The target is a VOC family protein from the Bacteroidota/Chlorobiota group. The site is a stretch of β-strands and neighboring loops, with a mix of aromatic, aliphatic and polar side chains, and the binder is a nanobody.

Target sequence: MAKVVHFEIPAEDPKRAVEFFSTVFGWKFNRWGENNDYYLTESGPKEEPGIEGAIMKWNHPDQPIVNTIQVEDIESTLKLIEENGGEIVVPLQTIPGVGKHCYFKDPSGFLHGAMEPEME

Starting nanobody: EVQLQASGGGLVQAGGSLRLSCAASRSVSGFLSIGWYRQAPGKQRELVASISIDDTTYYPDSVKGRFAISRDNAENTVYLQMNSLKPEDTAVYYCNTRASFGLEFWGQGTQVTVSS

This is the structural model for those sequences.
Amino acid sequence: MAKVVHFEIPAEDPKRAVEFFSTVFGWKFNRWGENNDYYLTESGPKEEPGIEGAIMKWNHPDQPIVNTIQVEDIESTLKLIEENGGEIVVPLQTIPGVGKHCYFKDPSGFLHGAMEPEME
Amino acid sequence: EVQLQASGGGLVQAGGSLRLSCAASRSVSGFLSIGWYRQAPGKQRELVASISIDDTTYYPDSVKGRFAISRDNAENTVYLQMNSLKPEDTAVYYCNTRASFGLEFWGQGTQVTVSS
């Protein structure tokens, strides 16, 4: 129902990181948008177990890897997060071709994403 | 959609100080990170300060101890205090923010010129 569907790996040099994961794990990448340092993974057919994610340009060396959880109703989920000791730290944003996304902290202070895919 | 307006650049003598401002069209507490970059002629754009959602700051060694990033959530503004300026700090300075799915928003640059 609600599973991790995306990951973000920050890198000082995304192109070098892309090269590393391509060489070591055979991942393929598609750059998302012409002006973004955001590279979407393509690591196998969707019937195989696993998830896809991205490599992105960092703003600092301690920027964490972030997993994103897909939910059916993001607005209800935001309320539940806040009611259960979480904190929405990057508010909900509609991303064309993807859906609605936010970043939140769990009660232990770790950063995650949550998203509702573009419909139907 | 986020709009950023950087200001505060200018001409200053070596050893002097400047304070750059970056005003955002929405809350500055709602970004994954906010950074200041600079680009000198013929050089790559380089990060000179960043601040995370937890107010954790980062500076490269070239500016550590001289530059300080801060944010004012009430004014939706991020600042870069630059002290003990050197001629090698001469560059165009840009602010940026990071949001969902690697979306970046960049302000227009502001020129900082440090005379010897």

All structures, and all verdicts on whether binding improves, weakens or holds, are computed rather than measured. Numbering runs sequentially along each chain, not by an antibody scheme. Substituted residues are always the binder's, and the partners they touch are the target's. Each variant is compared with the working design, initially the starting nanobody.

The first variant combines F101N and F105M in CDR3. Phe101 sits among target His6, Trp32, Tyr38, Ile95, Val98, His101 and Met115, while Phe105 only grazes Gln93. Predicted affinity falls sharply, and no reliable binding pose emerges. A small amide is probably a poor match for that largely nonpolar pocket, although F105M may contribute.

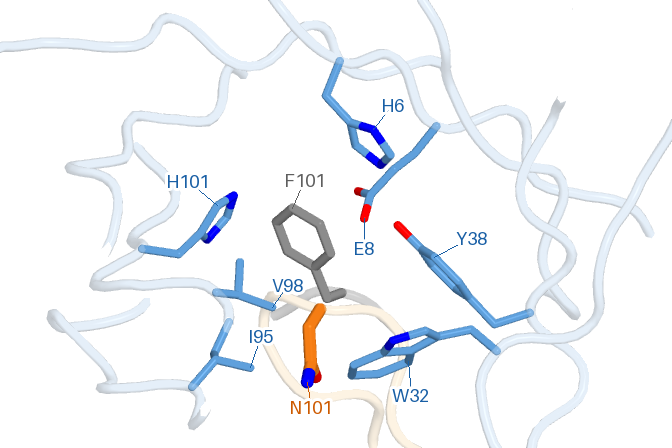
F101N, with the old side chain gray, the new one orange, and target residues including Trp32, Tyr38 and Ile95 blue. In every panel, a dashed line is a polar contact in that particular model; some don't hold up in repeat predictions, and the text doesn't count them.

L103Q and E104Q also alter CDR3, where Leu103 rests against Trp32 and Ile95 and Glu104 has no steady partner. This variant is predicted to bind better and becomes the working design. Gln103 keeps the Ile95 contact and Gln104 hydrogen-bonds to the Asn35 backbone, though binder Arg98 loses its bond to Asn59. Removing a negative charge near target Asp37 may also help.

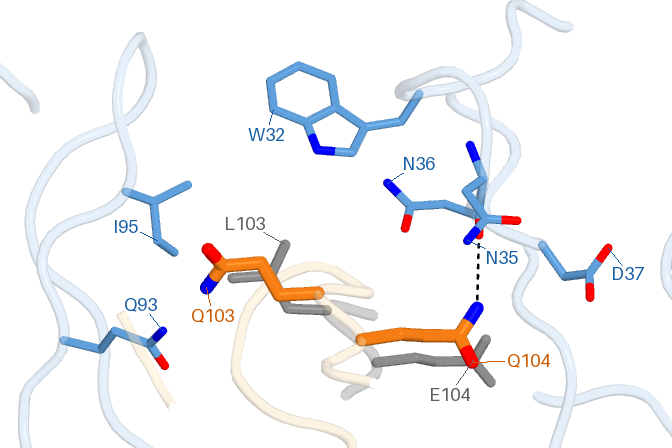
L103Q and E104Q beside target Trp32, Asn35, Asp37 and Ile95.

Next come S52N and F101L. Ser52 in CDR2 makes no lasting contact, while Phe101 occupies the pocket around Tyr38, Ile95 and His101. Computed binding goes up, and both substitutions are kept. Asn52 lies against His60, and Leu101 retains Ile95 and His101 while its backbone bonds to Tyr103. Binder Gln104 also gains a bond to Asp37. Leucine touches less of the pocket, but may let the loop settle better while remaining hydrophobic.

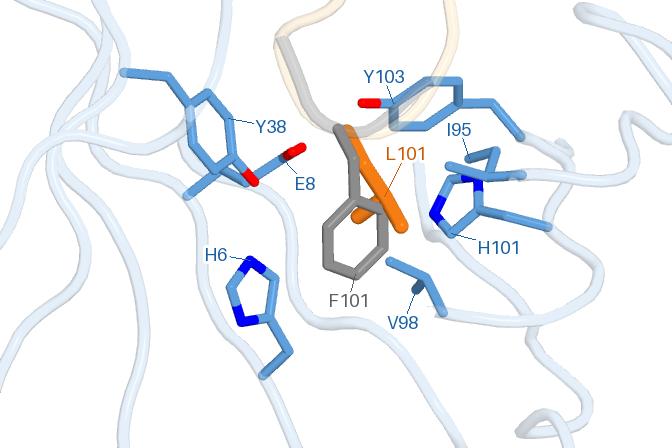
F101L among target Tyr38, Ile95, His101 and Tyr103.

Y58N and G102K replace a CDR2 ring lying on His60 and Pro61 and a CDR3 glycine that brushes Glu8 and Tyr38. The calculation strongly disfavors the pair and cannot place the nanobody with confidence. Losing the ring's packing or forcing lysine into a tight turn could each be responsible.

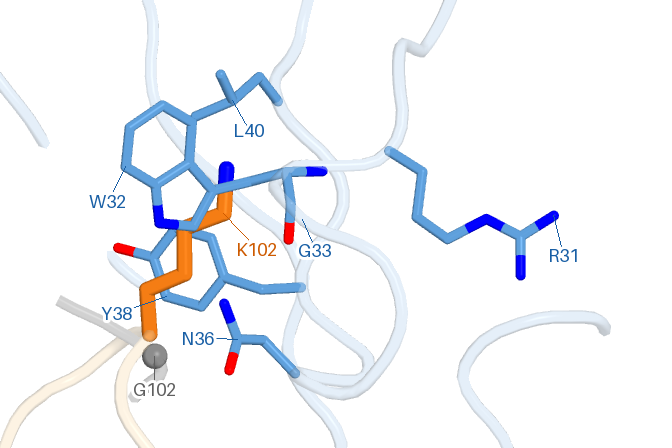
G102K laid onto the earlier design's pose, near target Trp32, Asn36 and Tyr38.

G35H comes with Q104T. Gly35 in CDR1 scarcely reaches Asn59, and Gln104 hydrogen-bonds to Asp37. The variant is predicted to bind far worse. His35 bonds to Asn59 and Thr104 to Asn35, but binder Tyr37 loses its hold on Asn59 and binder Tyr58 leaves His60. The histidine seems to make its contact by displacing existing ones.

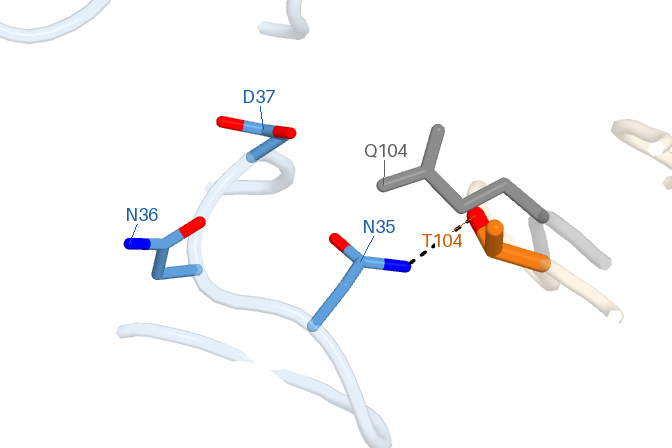
Q104T beside target Asn35, Asn36 and Asp37.

S33N and S100R change two hydrogen-bonding serines: Ser33 in CDR1 engages Asn59, and Ser100 in CDR3 engages Gln93 and His101. Computed binding drops steeply, leaving no trustworthy pose. One or both sites may lack room for a longer side chain, even a polar one.

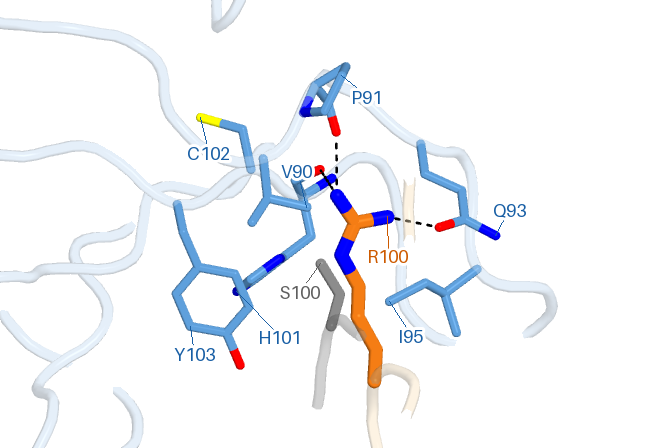
S100R near target Gln93, Ile95, His101 and Tyr103.

N96R and A99V act on CDR3, where Asn96 hydrogen-bonds to Asn59 and Ala99 lightly touches Gln93 and Tyr103. Predicted affinity falls a long way. Arg96 only skims Asp37 and Asn59, Val99 adds no contact, and binder Tyr37 stops packing against Asn59. Disturbance around that target asparagine is a likely cause.

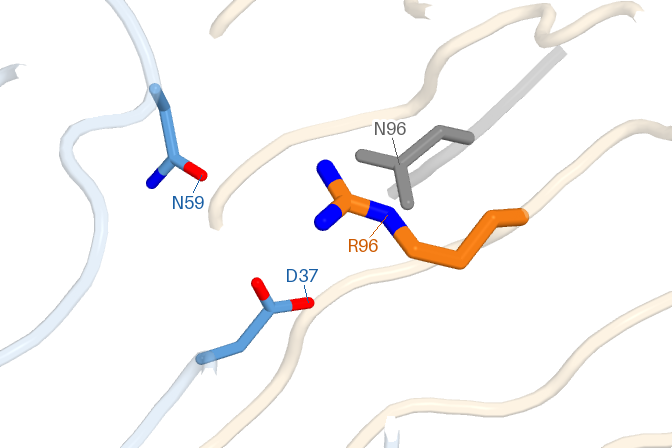
N96R with target Asp37 and Asn59.

T56H is paired with N96T. Thr56 in CDR2 bonds through its backbone to His60, and Asn96 bonds to Asn59. Computed binding is about unchanged, so the working design stays. His56 preserves the backbone bond, which needs no particular side chain. Binder positions 96 and 33 lose their bonds to Asn59, but Gln104 picks one up and Gln103 reaches Trp32, perhaps compensating.

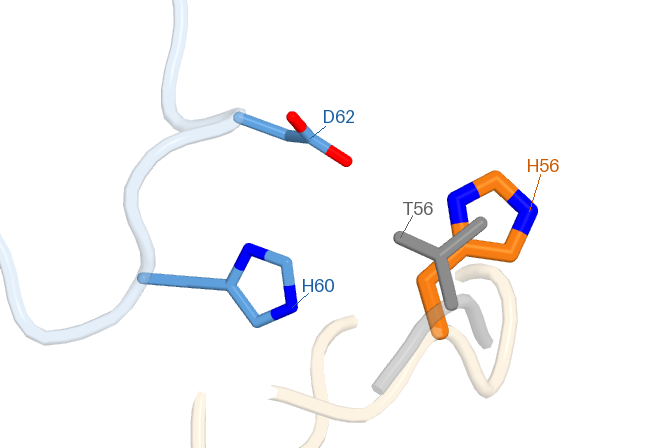
T56H next to target His60 and Asp62.

S29N and S100I change a CDR1 serine at the edge of Val89 and the serine bonded to Gln93 and His101. The variant is heavily disfavored by the calculation, with no dependable pose to inspect. Isoleucine adds branched bulk and removes the hydroxyl, which makes position 100 the likelier culprit.

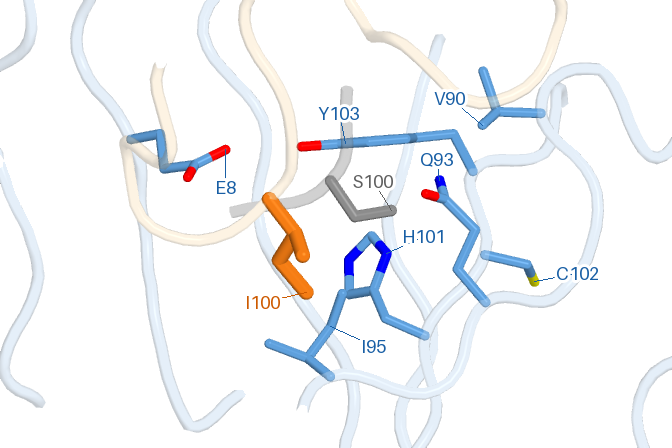
S100I among target Gln93, Ile95, His101 and Tyr103.

R98L and A99G alter adjacent CDR3 residues. Arg98 lies along Met56 and Asn59 and bonds to the Lys57 backbone, while Ala99 grazes Gln93 and Tyr103. Predicted affinity rises, and this becomes the working design. Leu98 keeps both packing partners without the hydrogen bond, and Gly99 just brushes Tyr103. Leucine may supply the useful nonpolar part of arginine without the cost of burying a charge, and glycine may relax the loop.

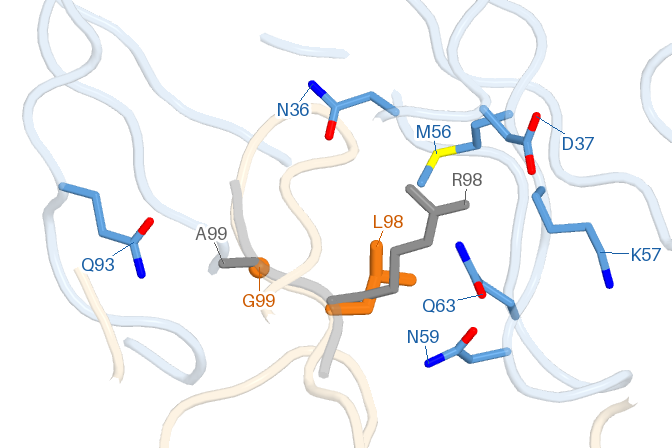
R98L and A99G with target Met56, Lys57, Asn59 and Gln93.

L98G and S100Y replace the leucine on Met56 and Asn59 and the serine bonded to His101. Computed binding goes far down. Tyr100 reaches His6, Ile95 and His101, but Gly98 hardly touches the target, and binder Asn96, Leu101 and Gln103 all lose hydrogen bonds. A gap at one position and extra bulk at the other plausibly shift CDR3.

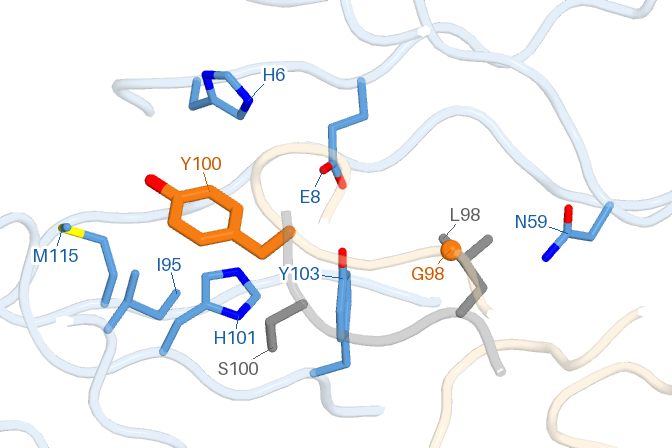
S100Y and L98G with target His6, Asn59, Ile95 and His101.

G35E and S50V both border target Asn59, which Gly35 touches faintly and whose backbone bonds to Ser50 in CDR2. The variant is predicted to bind much worse and has no convincing pose. Valine cannot make serine's side-chain bond, and glutamate probably crowds the space that receives Asn59.

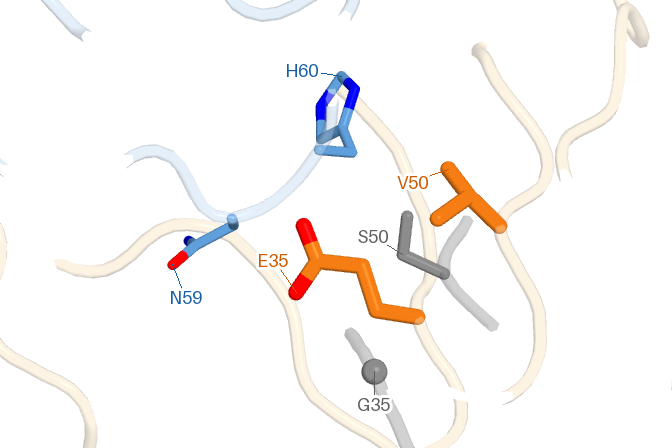
S50V and G35E around target Asn59 and His60.

G99L is combined with L101I. Gly99 has only glancing contact with Tyr103, while Leu101 nestles against Trp32, Ile95 and His101 and bonds through its backbone to Tyr103. Predicted affinity falls. Leu99 gains Gln93 and Ile101 adds Tyr38, but the Tyr103 bond is gone. Branching close to the backbone may alter how the loop sits.

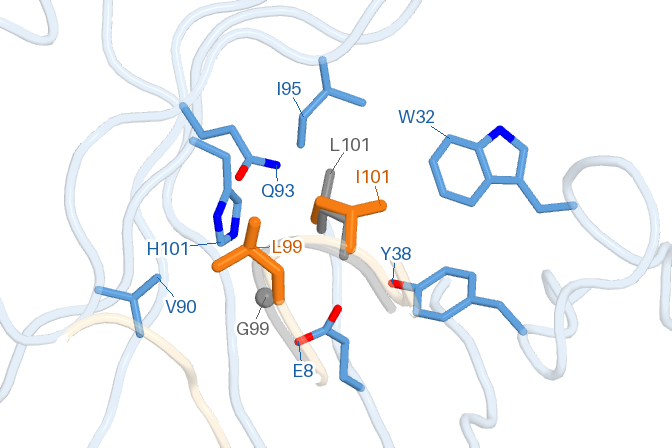
L101I and G99L near target Trp32, Tyr38, Gln93 and Ile95.

S33L and S100W replace the serines bonded to Asn59 and His101, respectively. The calculation strongly disfavors this variant. Trp100 spreads across a broad patch including His6, Ile95, Tyr103 and Met115 and still bonds to His101, while Leu33 reaches Gln63 and makes a backbone bond to Asn59. However, binder Ile53 leaves Val89, Leu98 leaves Met56, and Asp54 loses its salt bridge to Lys105. The added bulk appears to lever other parts of the interface apart.

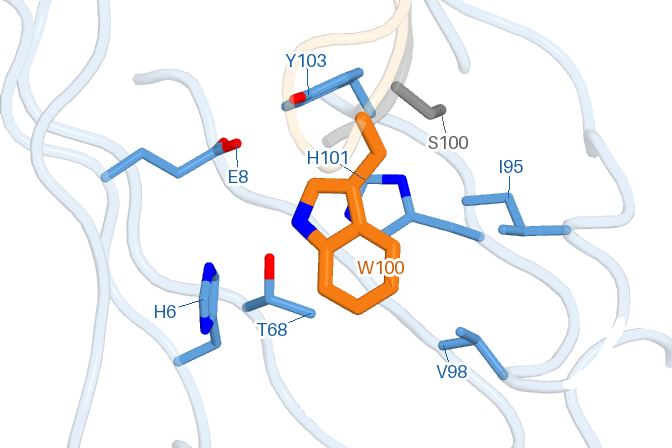
S100W among target His6, Thr68, Ile95, His101 and Tyr103.

S50H and S100Q change the serines bonded to the Asn59 backbone and to His101. Computed binding goes down sharply. His50 bonds to His60 instead, and Gln100 makes wide contact from Val90 to Tyr103, but binder Tyr37 loses Asn59 and Asn52 loses His60. Local gains again seem to cost the established fit around the target loop.

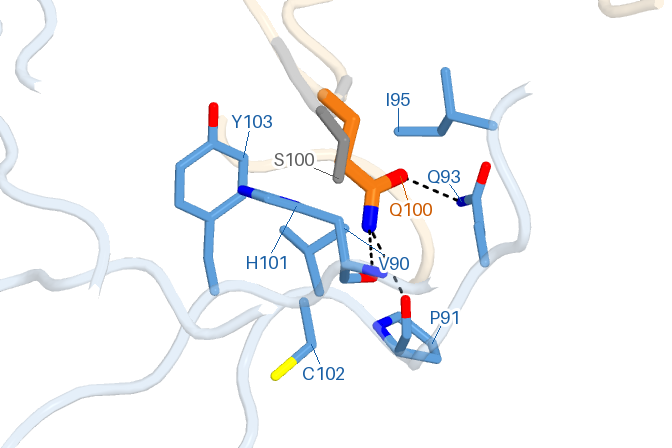
S100Q beside target Pro91, Gln93, His101 and Tyr103.

I53Y and G99Y put tyrosines where Ile53 in CDR2 rests on Val89 and Gly99 skims Tyr103. The variant is predicted to bind worse. Tyr53 extends to Lys105 and Leu111, and both Tyr99 and binder Arg26 bond to Gln93. Meanwhile, binder Asp54 loses its salt bridge, Ser100 its bond to His101, and Leu98 its contact with Asn59, losses that probably outweigh the additions.

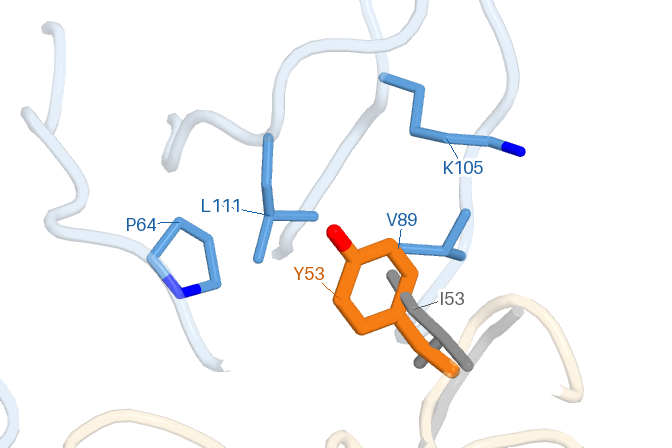
I53Y with target Val89, Lys105 and Leu111.

G30L accompanies L101I. Gly30 in CDR1 sits loosely by Val89, Val90 and Pro91, and Leu101 holds the pocket and its backbone bond to Tyr103. Computed binding goes down. Leu30 meets Pro91 and makes a backbone bond to Gln93, but binder Gln103 loses its own bond there. Ile101 trades Trp32 for Tyr38 and again lacks the Tyr103 bond, a possible reason for the decline.

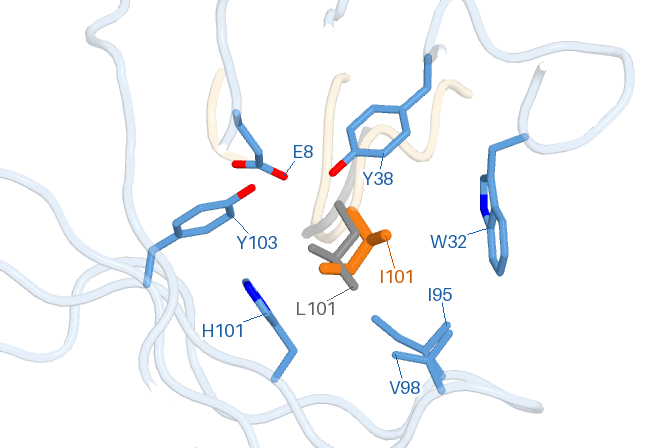
L101I among target Trp32, Tyr38, Ile95 and Tyr103.

L98G and L101I change the leucine on Met56 and Asn59 and the one on Trp32, Ile95 and His101. Predicted affinity falls. Gly98 gives up its packing, Ile101 bonds through its backbone to Glu8 instead of Tyr103, and binder Gln103 loses Gln93. The drop is smaller than when L98G comes with S100Y, suggesting that tyrosine at 100 costs more than isoleucine at 101.

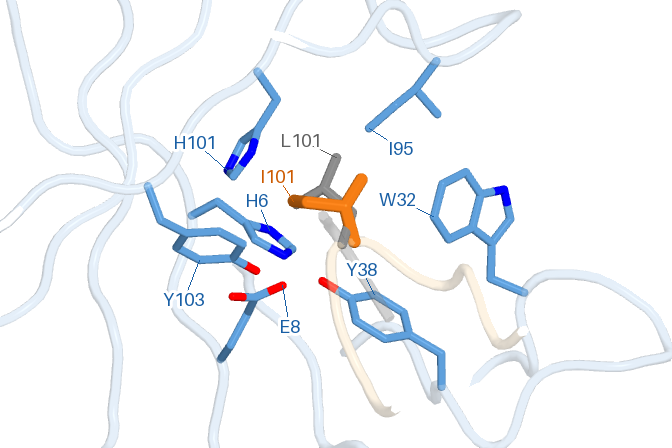
L101I with target Glu8, Trp32, Ile95 and His101.

The best design overall carries S52N, R98L, A99G, F101L, L103Q and E104Q. It is predicted to bind far better than the starting nanobody, with moderate confidence in the modelled interface.

Final sequence: EVQLQASGGGLVQAGGSLRLSCAASRSVSGFLSIGWYRQAPGKQRELVASINIDDTTYYPDSVKGRFAISRDNAENTVYLQMNSLKPEDTAVYYCNTLGSLGQQFWGQGTQVTVSS

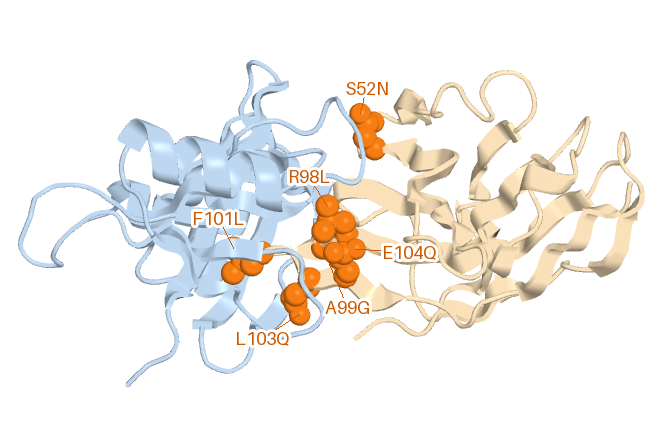
The whole final complex, with the target pale blue, the binder pale orange, and side chains that differ from the start as orange spheres.

For this target, the predictions favor a close polar fit around Asn59, with hydrogen bonds from binder Ser33, Tyr37, Ser50 and Asn96, packing from Leu47, and space left by Gly35. Some of those bonds appear exchangeable, but every variant with a larger residue at 33, 35 or 50 fares badly. Nearby, binder Asn52, Thr56 and Tyr58 cover target His60, while hydrophobic Ile53 meets Val89 and acidic Asp54 pairs with Lys105. Binder Leu32 adds nonpolar contact with Val90 and Tyr103.

In CDR3, the favored pattern is leucine at 98 against target Met56, glycine at 99, a small hydrogen-bonding serine at 100 facing His101, and leucine at 101 against Trp32 and Ile95, with its backbone bonded to Tyr103. Neutral glutamines suit 103 and 104. Because the substitutions come in pairs, these individual preferences remain inferences. The predictions argue against bulk at 100, against asparagine or isoleucine at 101, and against stripping the side chain from 98. Above all, they disfavor large side chains that gain contacts of their own while the Asn59 network or the Lys105 salt bridge comes apart.